# Nanobody mutations against a MucR family transcriptional regulator

The target is a MucR family transcriptional regulator from Rhodobacterales, possibly a single domain of it.

Target sequence: MSGTGAGDGSGRGLRPRPAVPVETSVTPDYIICLETGRKLVLLRRHLRERLNLTPEEYRRKWGLPPEYPMAAPNYARKRAQIYP

Starting nanobody, numbered sequentially along the chain: EVQLVESGGGTVQPGGSLRLSCEVSGTISEIILMGWDRQAPGKQRELVATISDVDITDYADSVKGRFAISRDKDKNTVYLEMNNLKPEDTAVYYCDVYYYLDDSDPATVSWGQGTQVTVSS

Predicted complex (target, then binder):
């Protein structure tokens, strides 16, 4: 398909449509994968096992900041208390 | 899907003891972490105790030395022994578990309906 370098920033790089809005994809107890819509705790594992993506590839694909979590925040905090 | 059934709550006087239990049933592949959170009326839910799949434990400062978490691996059950209870320990206590459903599962969390602990002064 023709890509145009004009207008609204379209005609080129694809902005895939996420399963949920990015701003609602992270809660303290789970992350919703933007690719699959699944509610989960360990996003890194999901990306590797189901999607064959690294966290960096995933963040780049969805325009996410480098601090976007790869595990649900409450899990990460509990894990850090156990394994400093 | 799993179910968590908490028991052992109740009302005690200050200085008293209670033992909470939480049995995890259903189809699971592997438990990663288990623990207890609590929520007092009008307050945020707070971490009380956590135990790992290799029995490493951690506690909130407010309960350290008074509470002990343990588990029975054969029964998928986690316990919280609460000693020297104080009015400040009054809350609904929630058991939580982090687990895989199968080898490809990205892990999930479940928690119970909660059990009330009341320490009357």
């Amino acid at each position: 398909m023709s890509g145009t370098g004009a207008g609204d920033g379209s005609g080129r790089g694809l902005r895939p449509r996420p399963a949920v809005p990015v701003e609602t994809s992270v809660t303290p107890d789970y992350i919703i994968c933007l690719e699959t819509g699944r509610k989960l705790v360990l996003l890194r594992r999901h990306l590797r096992e189901r999607l064959n993506l690294t966290p960096e590839e995933y963040r780049r694909k969805w325009g996410l900041p480098p601090e976007y979590p790869m595990a649900a925040p409450n899990y990460a905090r509990k894990r850090a208390q156990i394994y400093p | 899907e799993v179910q968590l059934v908490e028991s052992g709550g109740g009302t005690v006087q200050p200085g008293g003891s209670l033992r909470l239990s939480c049995e995890v049933s259903g189809t699971i592949s592997e438990i990663i972490l288990m623990g207890w959170d609590r929520q007092a009326p009008g307050k945020q839910r707070e971490l009380v105790a956590t135990i790992s799949d290799v029995d490493i434990t951690d506690y909130a400062d407010s309960v350290k030395g008074r509470f002990a978490i343990s588990r029975d691996k054969d029964k998928n059950t986690v316990y919280l022994e609460m000693n020297n209870l104080k009015p400040e320990d009054t809350a609904v206590y929630y058991c939580d578990v982090y687990y895989y459903l199968d080898d490809s599962d990205p892990a999930t969390v479940s928690w119970g309906q909660g059990t009330q602990v009341t320490v009357s002064s």

Every statement about binding here is inferred from predicted structures, and nothing was measured.

## Trial 1: Ile32Leu/Val54Asp

What do Ile32Leu in the binder's CDR1 loop and Val54Asp in CDR2 do to the starting design?

Result: Predicted affinity is higher, and the pair becomes the working design. Leu32 rests against target Tyr75, as isoleucine did. Val54 only grazed target Tyr83, whereas Asp54 hydrogen-bonds to it. Binder Leu33 also reaches target Lys78, while binder Asp105 loses a backbone hydrogen bond to target Arg45. Neither mutation can be credited alone.

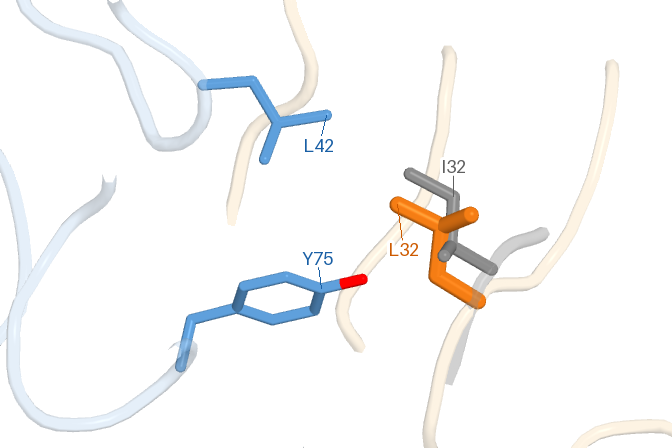
Ile32Leu near target Leu42 and Tyr75, with the old side chain gray, the new one orange and target residues blue. Only one of the repeated predictions is pictured each time, with dashes for its possible hydrogen bonds; some don't hold up in repeat predictions, and the text doesn't count them.

## Trial 2: Ile56Gln

How does the working design respond to Ile56Gln in CDR2?

Result: The variant is expected to be a weaker binder, so Ile56 stays. Isoleucine lay against target Ile82 and Tyr83. With glutamine, the nanobody docks differently and residue 56 meets target Arg38 and Arg50. The polar amide may hold the original greasy patch less well.

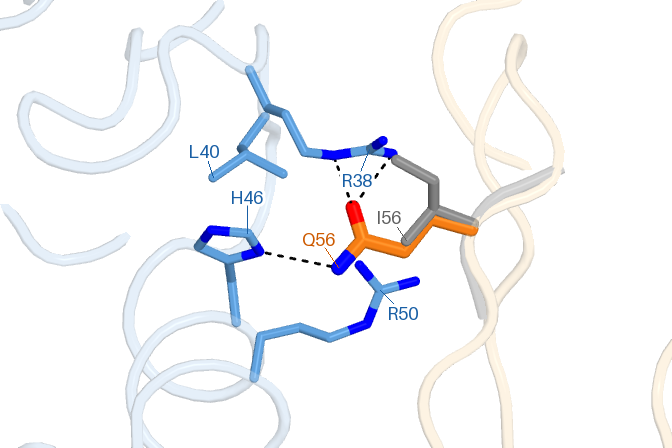
Ile56Gln with target Arg38, Leu40, His46 and Arg50, the old binder overlaid on the new pose.

## Trial 3: Leu32Pro/Asp103Asn

What follows from Leu32Pro in CDR1 together with Asp103Asn in CDR3?

Result: The pair is far inferior by the score and is dropped. Leu32 touched target Tyr75 and Asp103 made a backbone hydrogen bond with target Arg45, but the variant has no reliable docking. Proline restricts the backbone, and asparagine removes a negative charge near an arginine-rich surface. Either could be responsible.

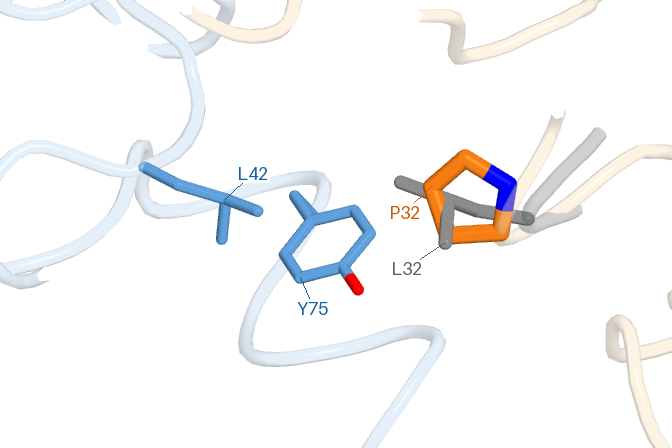
Leu32Pro beside target Leu42 and Tyr75.

## Trial 4: Asp54Leu

What happens when CDR2 receives Asp54Leu?

Result: Predicted affinity is about the same, and Asp54 remains. Its hydrogen bond to target Tyr83 gives way to nonpolar contact between leucine and the same residue. At target Arg45, binder Asp105 regains its backbone hydrogen bond and binder Tyr100 loses a hydrogen bond. Tyrosine offers both a hydroxyl and a ring, which may let it accept either partner.

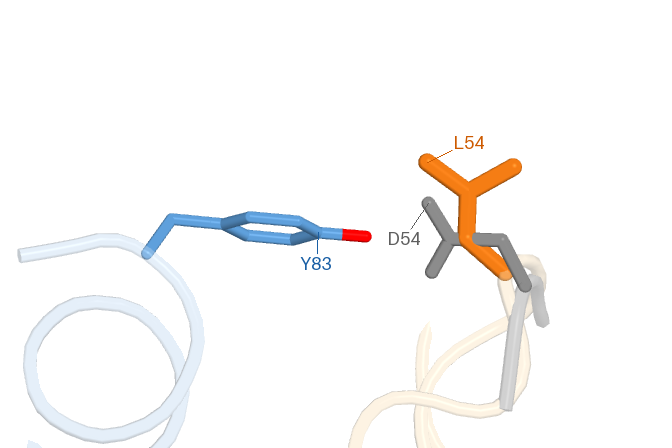
Asp54Leu next to target Tyr83.

## Trial 5: Ala107Ile

What is the effect of Ala107Ile in CDR3?

Result: A much weaker binder is expected, and alanine is retained. Ala107 pairs backbone to backbone with target Val41 and touches target Leu42. With isoleucine, no dependable complex emerges. Backbone pairing needs the chains to come close, and a branched side chain probably holds them apart.

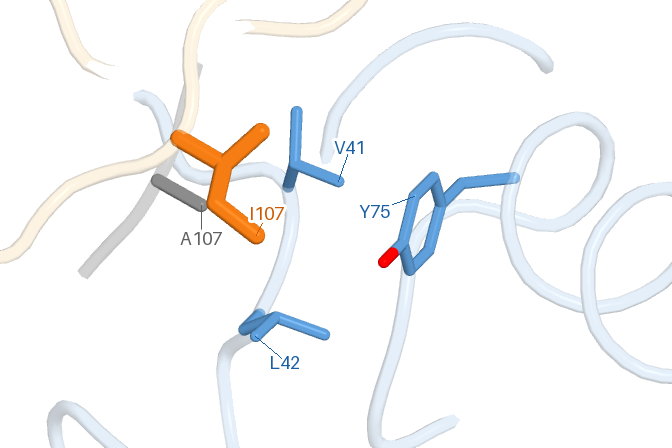
Ala107Ile among target Val41, Leu42 and Tyr75.

## Trial 6: Ile56Phe/Tyr98Asp

How do Ile56Phe in CDR2 and Tyr98Asp in CDR3 fare together?

Result: Predicted affinity is far lower, so both are discarded. Ile56 covered target Ile82 and Tyr83, while Tyr98 lay against target Val41, Tyr75 and Lys78 and hydrogen-bonded to that lysine. The variant's placement is uncertain. Losing the well-connected tyrosine is a plausible cause, though the bulkier Phe56 may contribute.

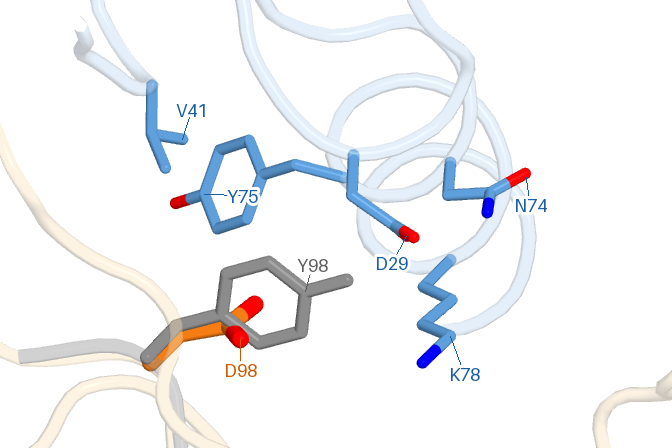
Tyr98Asp overlaid on the earlier pose, with target Asp29, Val41, Asn74, Tyr75 and Lys78.

## Trial 7: Tyr98Asp/Asp103Tyr

What comes of combining Tyr98Asp and Asp103Tyr within CDR3?

Result: By the score this variant is far inferior, and the working design stands. No trustworthy pose remains to show what replaces Tyr98's contacts or Asp103's backbone hydrogen bond with target Arg45. Tyr98Asp is common to this trial and the previous one, suggesting that a small acid cannot stand in for the ring, but neither trial isolates it.

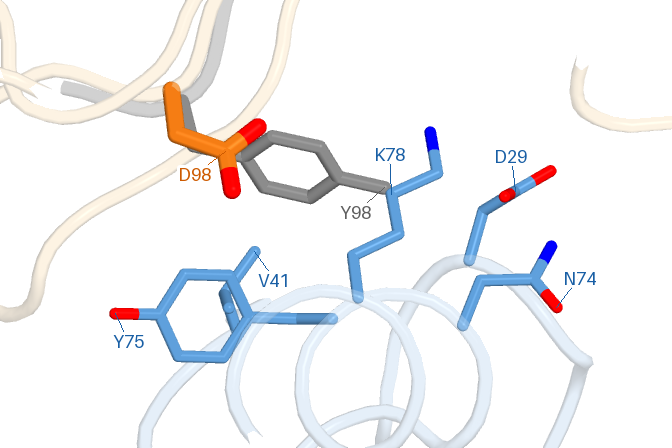
Tyr98Asp superimposed on the earlier pose near target Val41, Tyr75 and Lys78.

## Trial 8: Thr57Leu

What does Thr57Leu in CDR2 change?

Result: Predicted affinity is lower, and Thr57 is kept. Threonine just brushed target Ile82, and leucine makes no consistent contact with the target. Binder Ser52 gains contact with that isoleucine, and binder Asp105 recovers its backbone hydrogen bond to target Arg45. These contacts do not explain the decline.

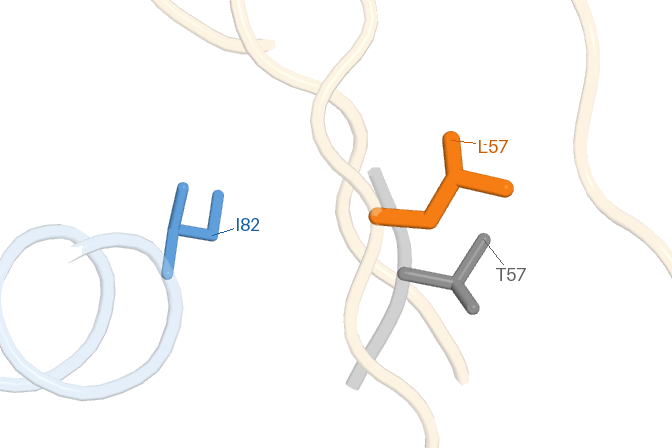
Thr57Leu near target Ile82.

## Trial 9: Tyr98Phe

How does Tyr98Phe, which removes only a hydroxyl from CDR3, compare with the working design?

Result: It is expected to be a much weaker binder and is set aside. Phenylalanine retains the ring that met target Val41, Tyr75 and Lys78, yet no convincing complex is predicted. The hydroxyl therefore appears important, probably through the hydrogen bond to target Lys78. Aspartate, in the earlier pairs, offered polarity without the ring or its reach, so this site may need both.

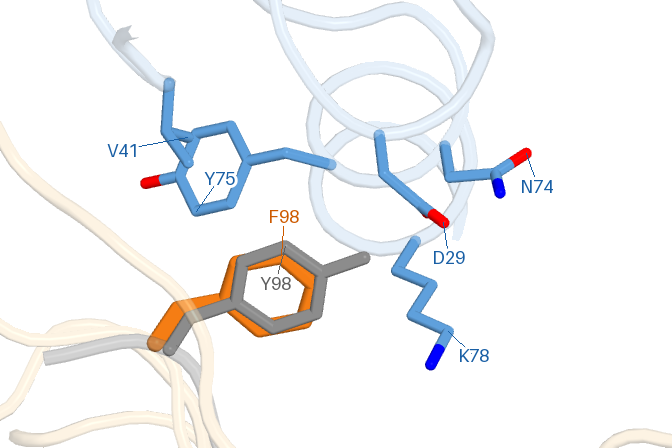
Tyr98Phe with target Asp29, Val41, Asn74, Tyr75 and Lys78.

## Trial 10: Ser52Val

What is the outcome of Ser52Val in CDR2?

Result: Predicted affinity falls sharply, so serine stays. Ser52 sat against target Tyr83 and hydrogen-bonded to it, whereas the valine variant cannot be placed with confidence. Valine both removes the hydroxyl and adds a branch, and that extra bulk may crowd a close approach to the tyrosine.

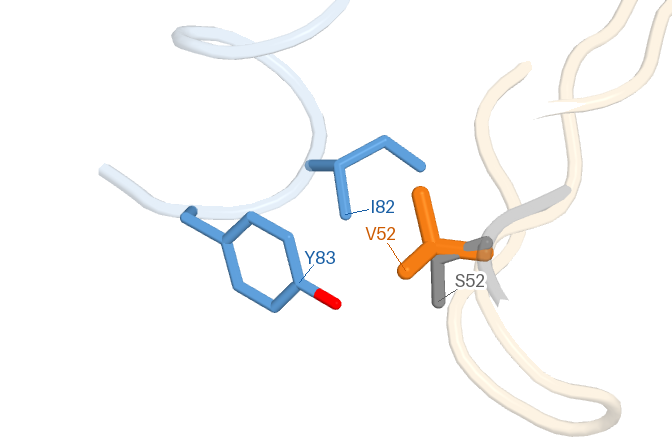
Ser52Val overlaid on the earlier pose beside target Ile82 and Tyr83.

## Trial 11: Leu32Tyr

Where does Leu32Tyr in CDR1 leave the design?

Result: It is far inferior by the score, and Leu32 remains. Leucine's contact with target Tyr75 gives way to an unreliable docking. Isoleucine and leucine both fitted here, which suggests room for a medium aliphatic side chain but not for a longer, rigid ring.

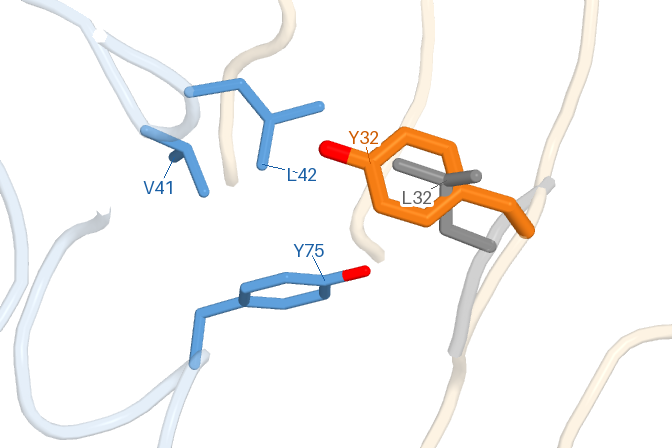
Leu32Tyr near target Val41, Leu42 and Tyr75.

## Trial 12: Asp103Gly/Pro106Thr

What do Asp103Gly and Pro106Thr, both in CDR3, do together?

Result: A far weaker binder is expected, and the pair is not adopted. Asp103 had a backbone hydrogen bond with target Arg45. Pro106 touched target Leu40 and His46 and paired with the backbone of target Leu42. The variant yields no credible pose. Lost charge or a looser loop could explain this, but the trial cannot separate the mutations.

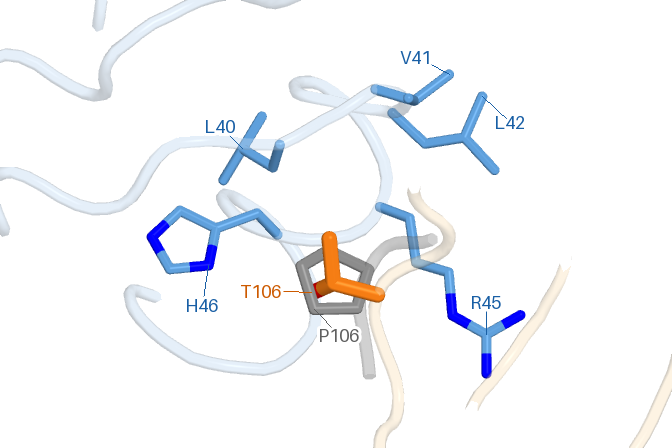
Pro106Thr superimposed on the earlier pose, with target Leu40, Leu42, Arg45 and His46.

## Trial 13: Ile56Arg

How does Ile56Arg in CDR2 affect the working design?

Result: The variant is expected to be a stronger binder and becomes the working design. Arginine lies against target Ile82 and Tyr83, as isoleucine did. Binder Ser52 adds contact with target Ile82, and binder Asp54 with target Tyr83. Arginine's long hydrocarbon stem and flat tip may cover this patch in a way the shorter glutamine could not. It forms no salt bridge with the target.

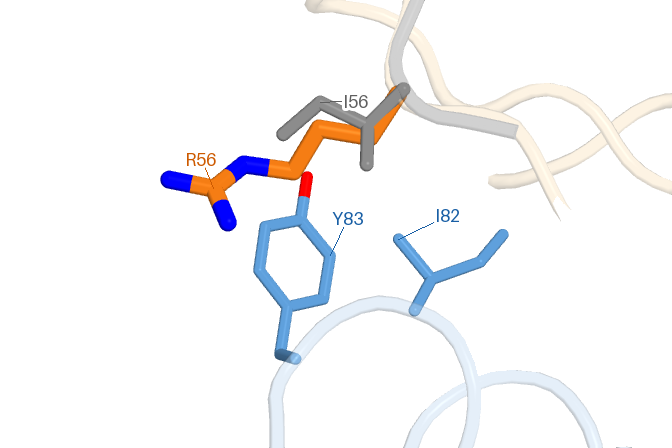
Ile56Arg beside target Ile82 and Tyr83.

## Trial 14: Asp58Tyr

What happens with Asp58Tyr in CDR2?

Result: This design is superior by the score, and Tyr58 is carried forward. Both aspartate and tyrosine touch Gln81, on the target's last helix, so the partner is unchanged. A broad ring may cover the glutamine better than a short acid, which is also costly to shield from water.

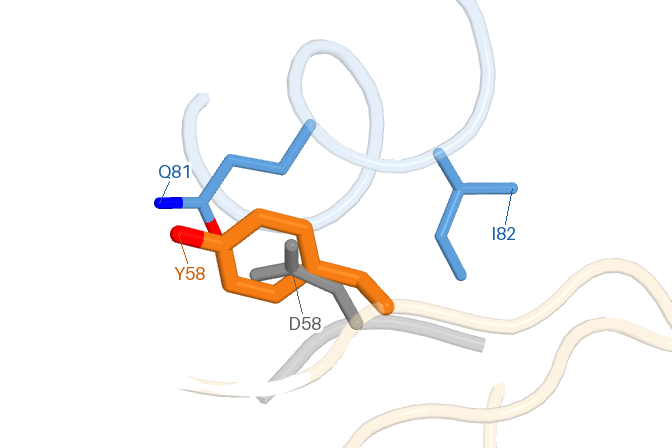
Asp58Tyr with target Gln81 and Ile82.

## Trial 15: Ser52Ala

What difference does Ser52Ala make in CDR2?

Result: Predicted affinity is essentially unchanged, and the working design keeps serine. Alanine still touches target Ile82 and Tyr83 but loses the hydrogen bond to the tyrosine, and binder Leu33 slips off target Lys78. Taken with the valine trial, this suggests that small size matters more here than the hydroxyl.

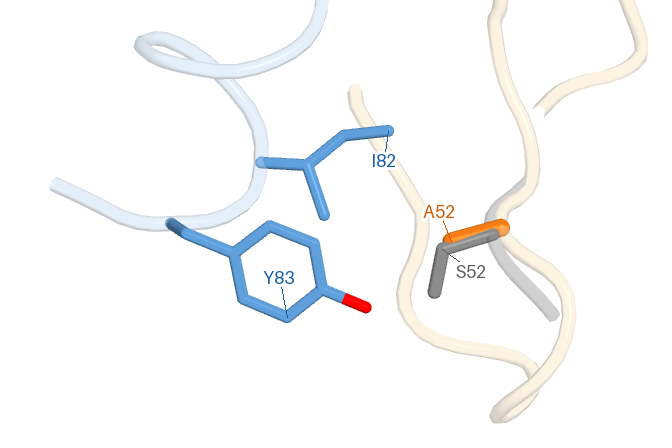
Ser52Ala next to target Ile82 and Tyr83.

## Trial 16: Thr50Lys

How does the nanobody respond to Thr50Lys in CDR2?

Result: Predicted affinity is much lower, so Thr50 stays. Threonine rested on target Ile82, and with lysine the docking is no longer dependable. A long, charged side chain may not fit against that nonpolar residue, and nearby target Lys78 could repel it.

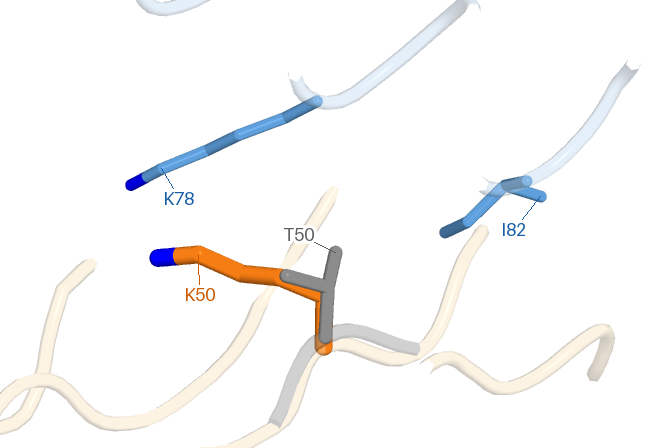
Thr50Lys overlaid on the earlier pose near target Lys78 and Ile82.

## Trial 17: Pro106Thr

What does Pro106Thr in CDR3 do on its own?

Result: A stronger binder is expected, and the mutation joins the working design. Proline touched target Arg38, Leu40 and His46 and paired with the backbone of target Leu42. Threonine keeps the Leu40 contact and hydrogen-bonds to Arg38. At target Arg45, binder Glu30 gains a salt bridge while binder Asp103 and Asp105 lose their backbone hydrogen bonds.

The new polar contacts seem to outweigh those given up. This casts suspicion on Asp103Gly in trial 12, although the working design has changed since then.

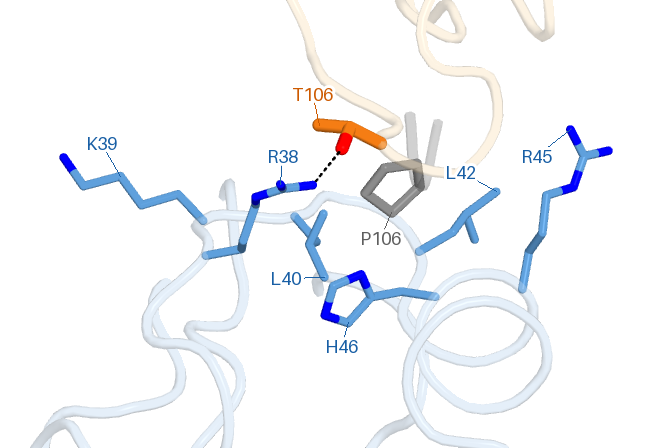
Pro106Thr among target Arg38, Leu40, Leu42, Arg45 and His46.

## Trial 18: Ile51Trp

What follows from Ile51Trp in CDR2?

Result: The variant is inferior by the score and is not kept. Isoleucine only skimmed target Ile82, and tryptophan finds no lasting target partner. Binder Asp105 gains contact with target Glu49, while binder Leu33 loses target Lys78. The large ring may disturb the nanobody's own packing, but the contacts leave the cause unclear.

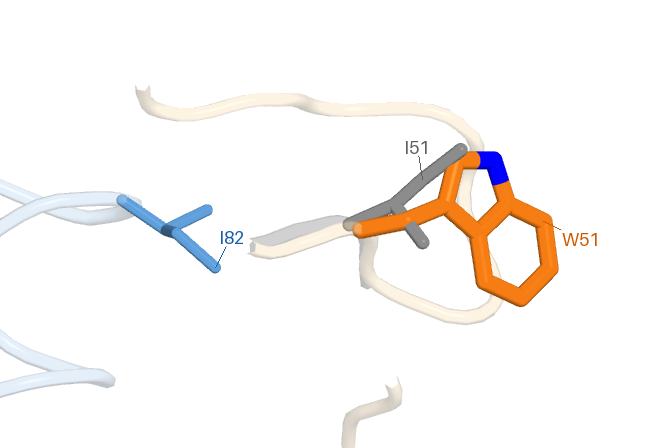
Ile51Trp near target Ile82.

## Trial 19: Leu33Tyr

What is the effect of Leu33Tyr in CDR1?

Result: Predicted affinity is far lower, and leucine is retained. Tyrosine keeps leucine's contacts with target Tyr75 and Lys78 and adds target Ile82. Binder Tyr100, Asp103 and Asp105 also gain contacts with target Arg45, Arg50 and Glu49, respectively.

However, binder Leu32 leaves target Tyr75, and the salt bridges from binder Glu30 to target Arg45 and from binder Asp37 to target Lys78 disappear. The larger ring probably displaces interactions worth more than those it adds.

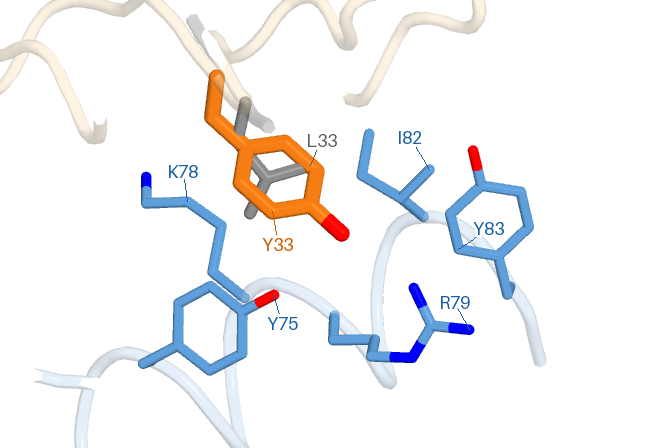
Leu33Tyr with target Tyr75, Lys78, Arg79, Ile82 and Tyr83.

## The final design

The best design overall carries Ile32Leu/Val54Asp/Ile56Arg/Asp58Tyr/Pro106Thr. It is far superior to the starting nanobody by the score, and its interface is predicted with confidence.

Final sequence: EVQLVESGGGTVQPGGSLRLSCEVSGTISEILLMGWDRQAPGKQRELVATISDDDRTYYADSVKGRFAISRDKDKNTVYLEMNNLKPEDTAVYYCDVYYYLDDSDTATVSWGQGTQVTVSS

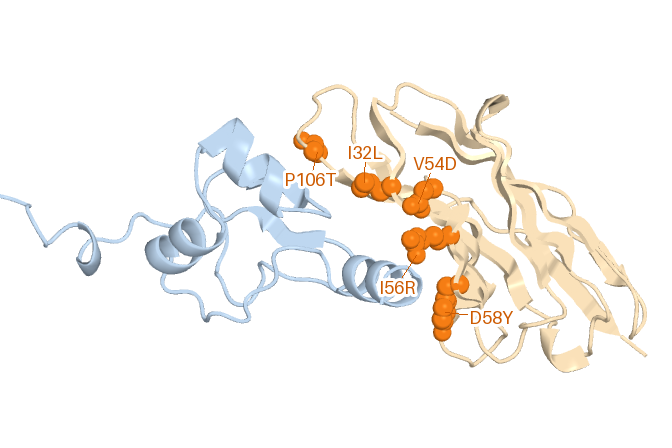
The whole final complex, with the target pale blue, the binder pale orange and side chains that differ from the start as orange spheres.

## What does this target want from a binder?

Around target Tyr75 and Lys78, the predictions favor tyrosine at binder position 98, hydroxyl included, and medium aliphatic side chains at 32 and 33. Binder Asp37 and Asp96 form salt bridges with the lysine in the final model, though neither was varied.

Along target Gln81, Ile82 and Tyr83, they favor a compact threonine at binder position 50, serine or alanine at 52, arginine at 56 and tyrosine at 58. Position 54 accepts aspartate or leucine about equally.

At target Arg38 through Leu42, they favor a small binder Ala107 that permits backbone pairing, and a Thr106 that can hydrogen-bond. Binder Glu30, Asp103 and Asp105 complement target Arg38, Arg45 and Arg50. Every variant replacing Asp103 scored far lower, but each also carried another mutation.

The predictions disfavor tyrosine at binder positions 32 and 33, added bulk at 50, 52 and 107, glutamine at 56, and larger hydrophobic residues at 51 and 57, where they find no steady partner on the target.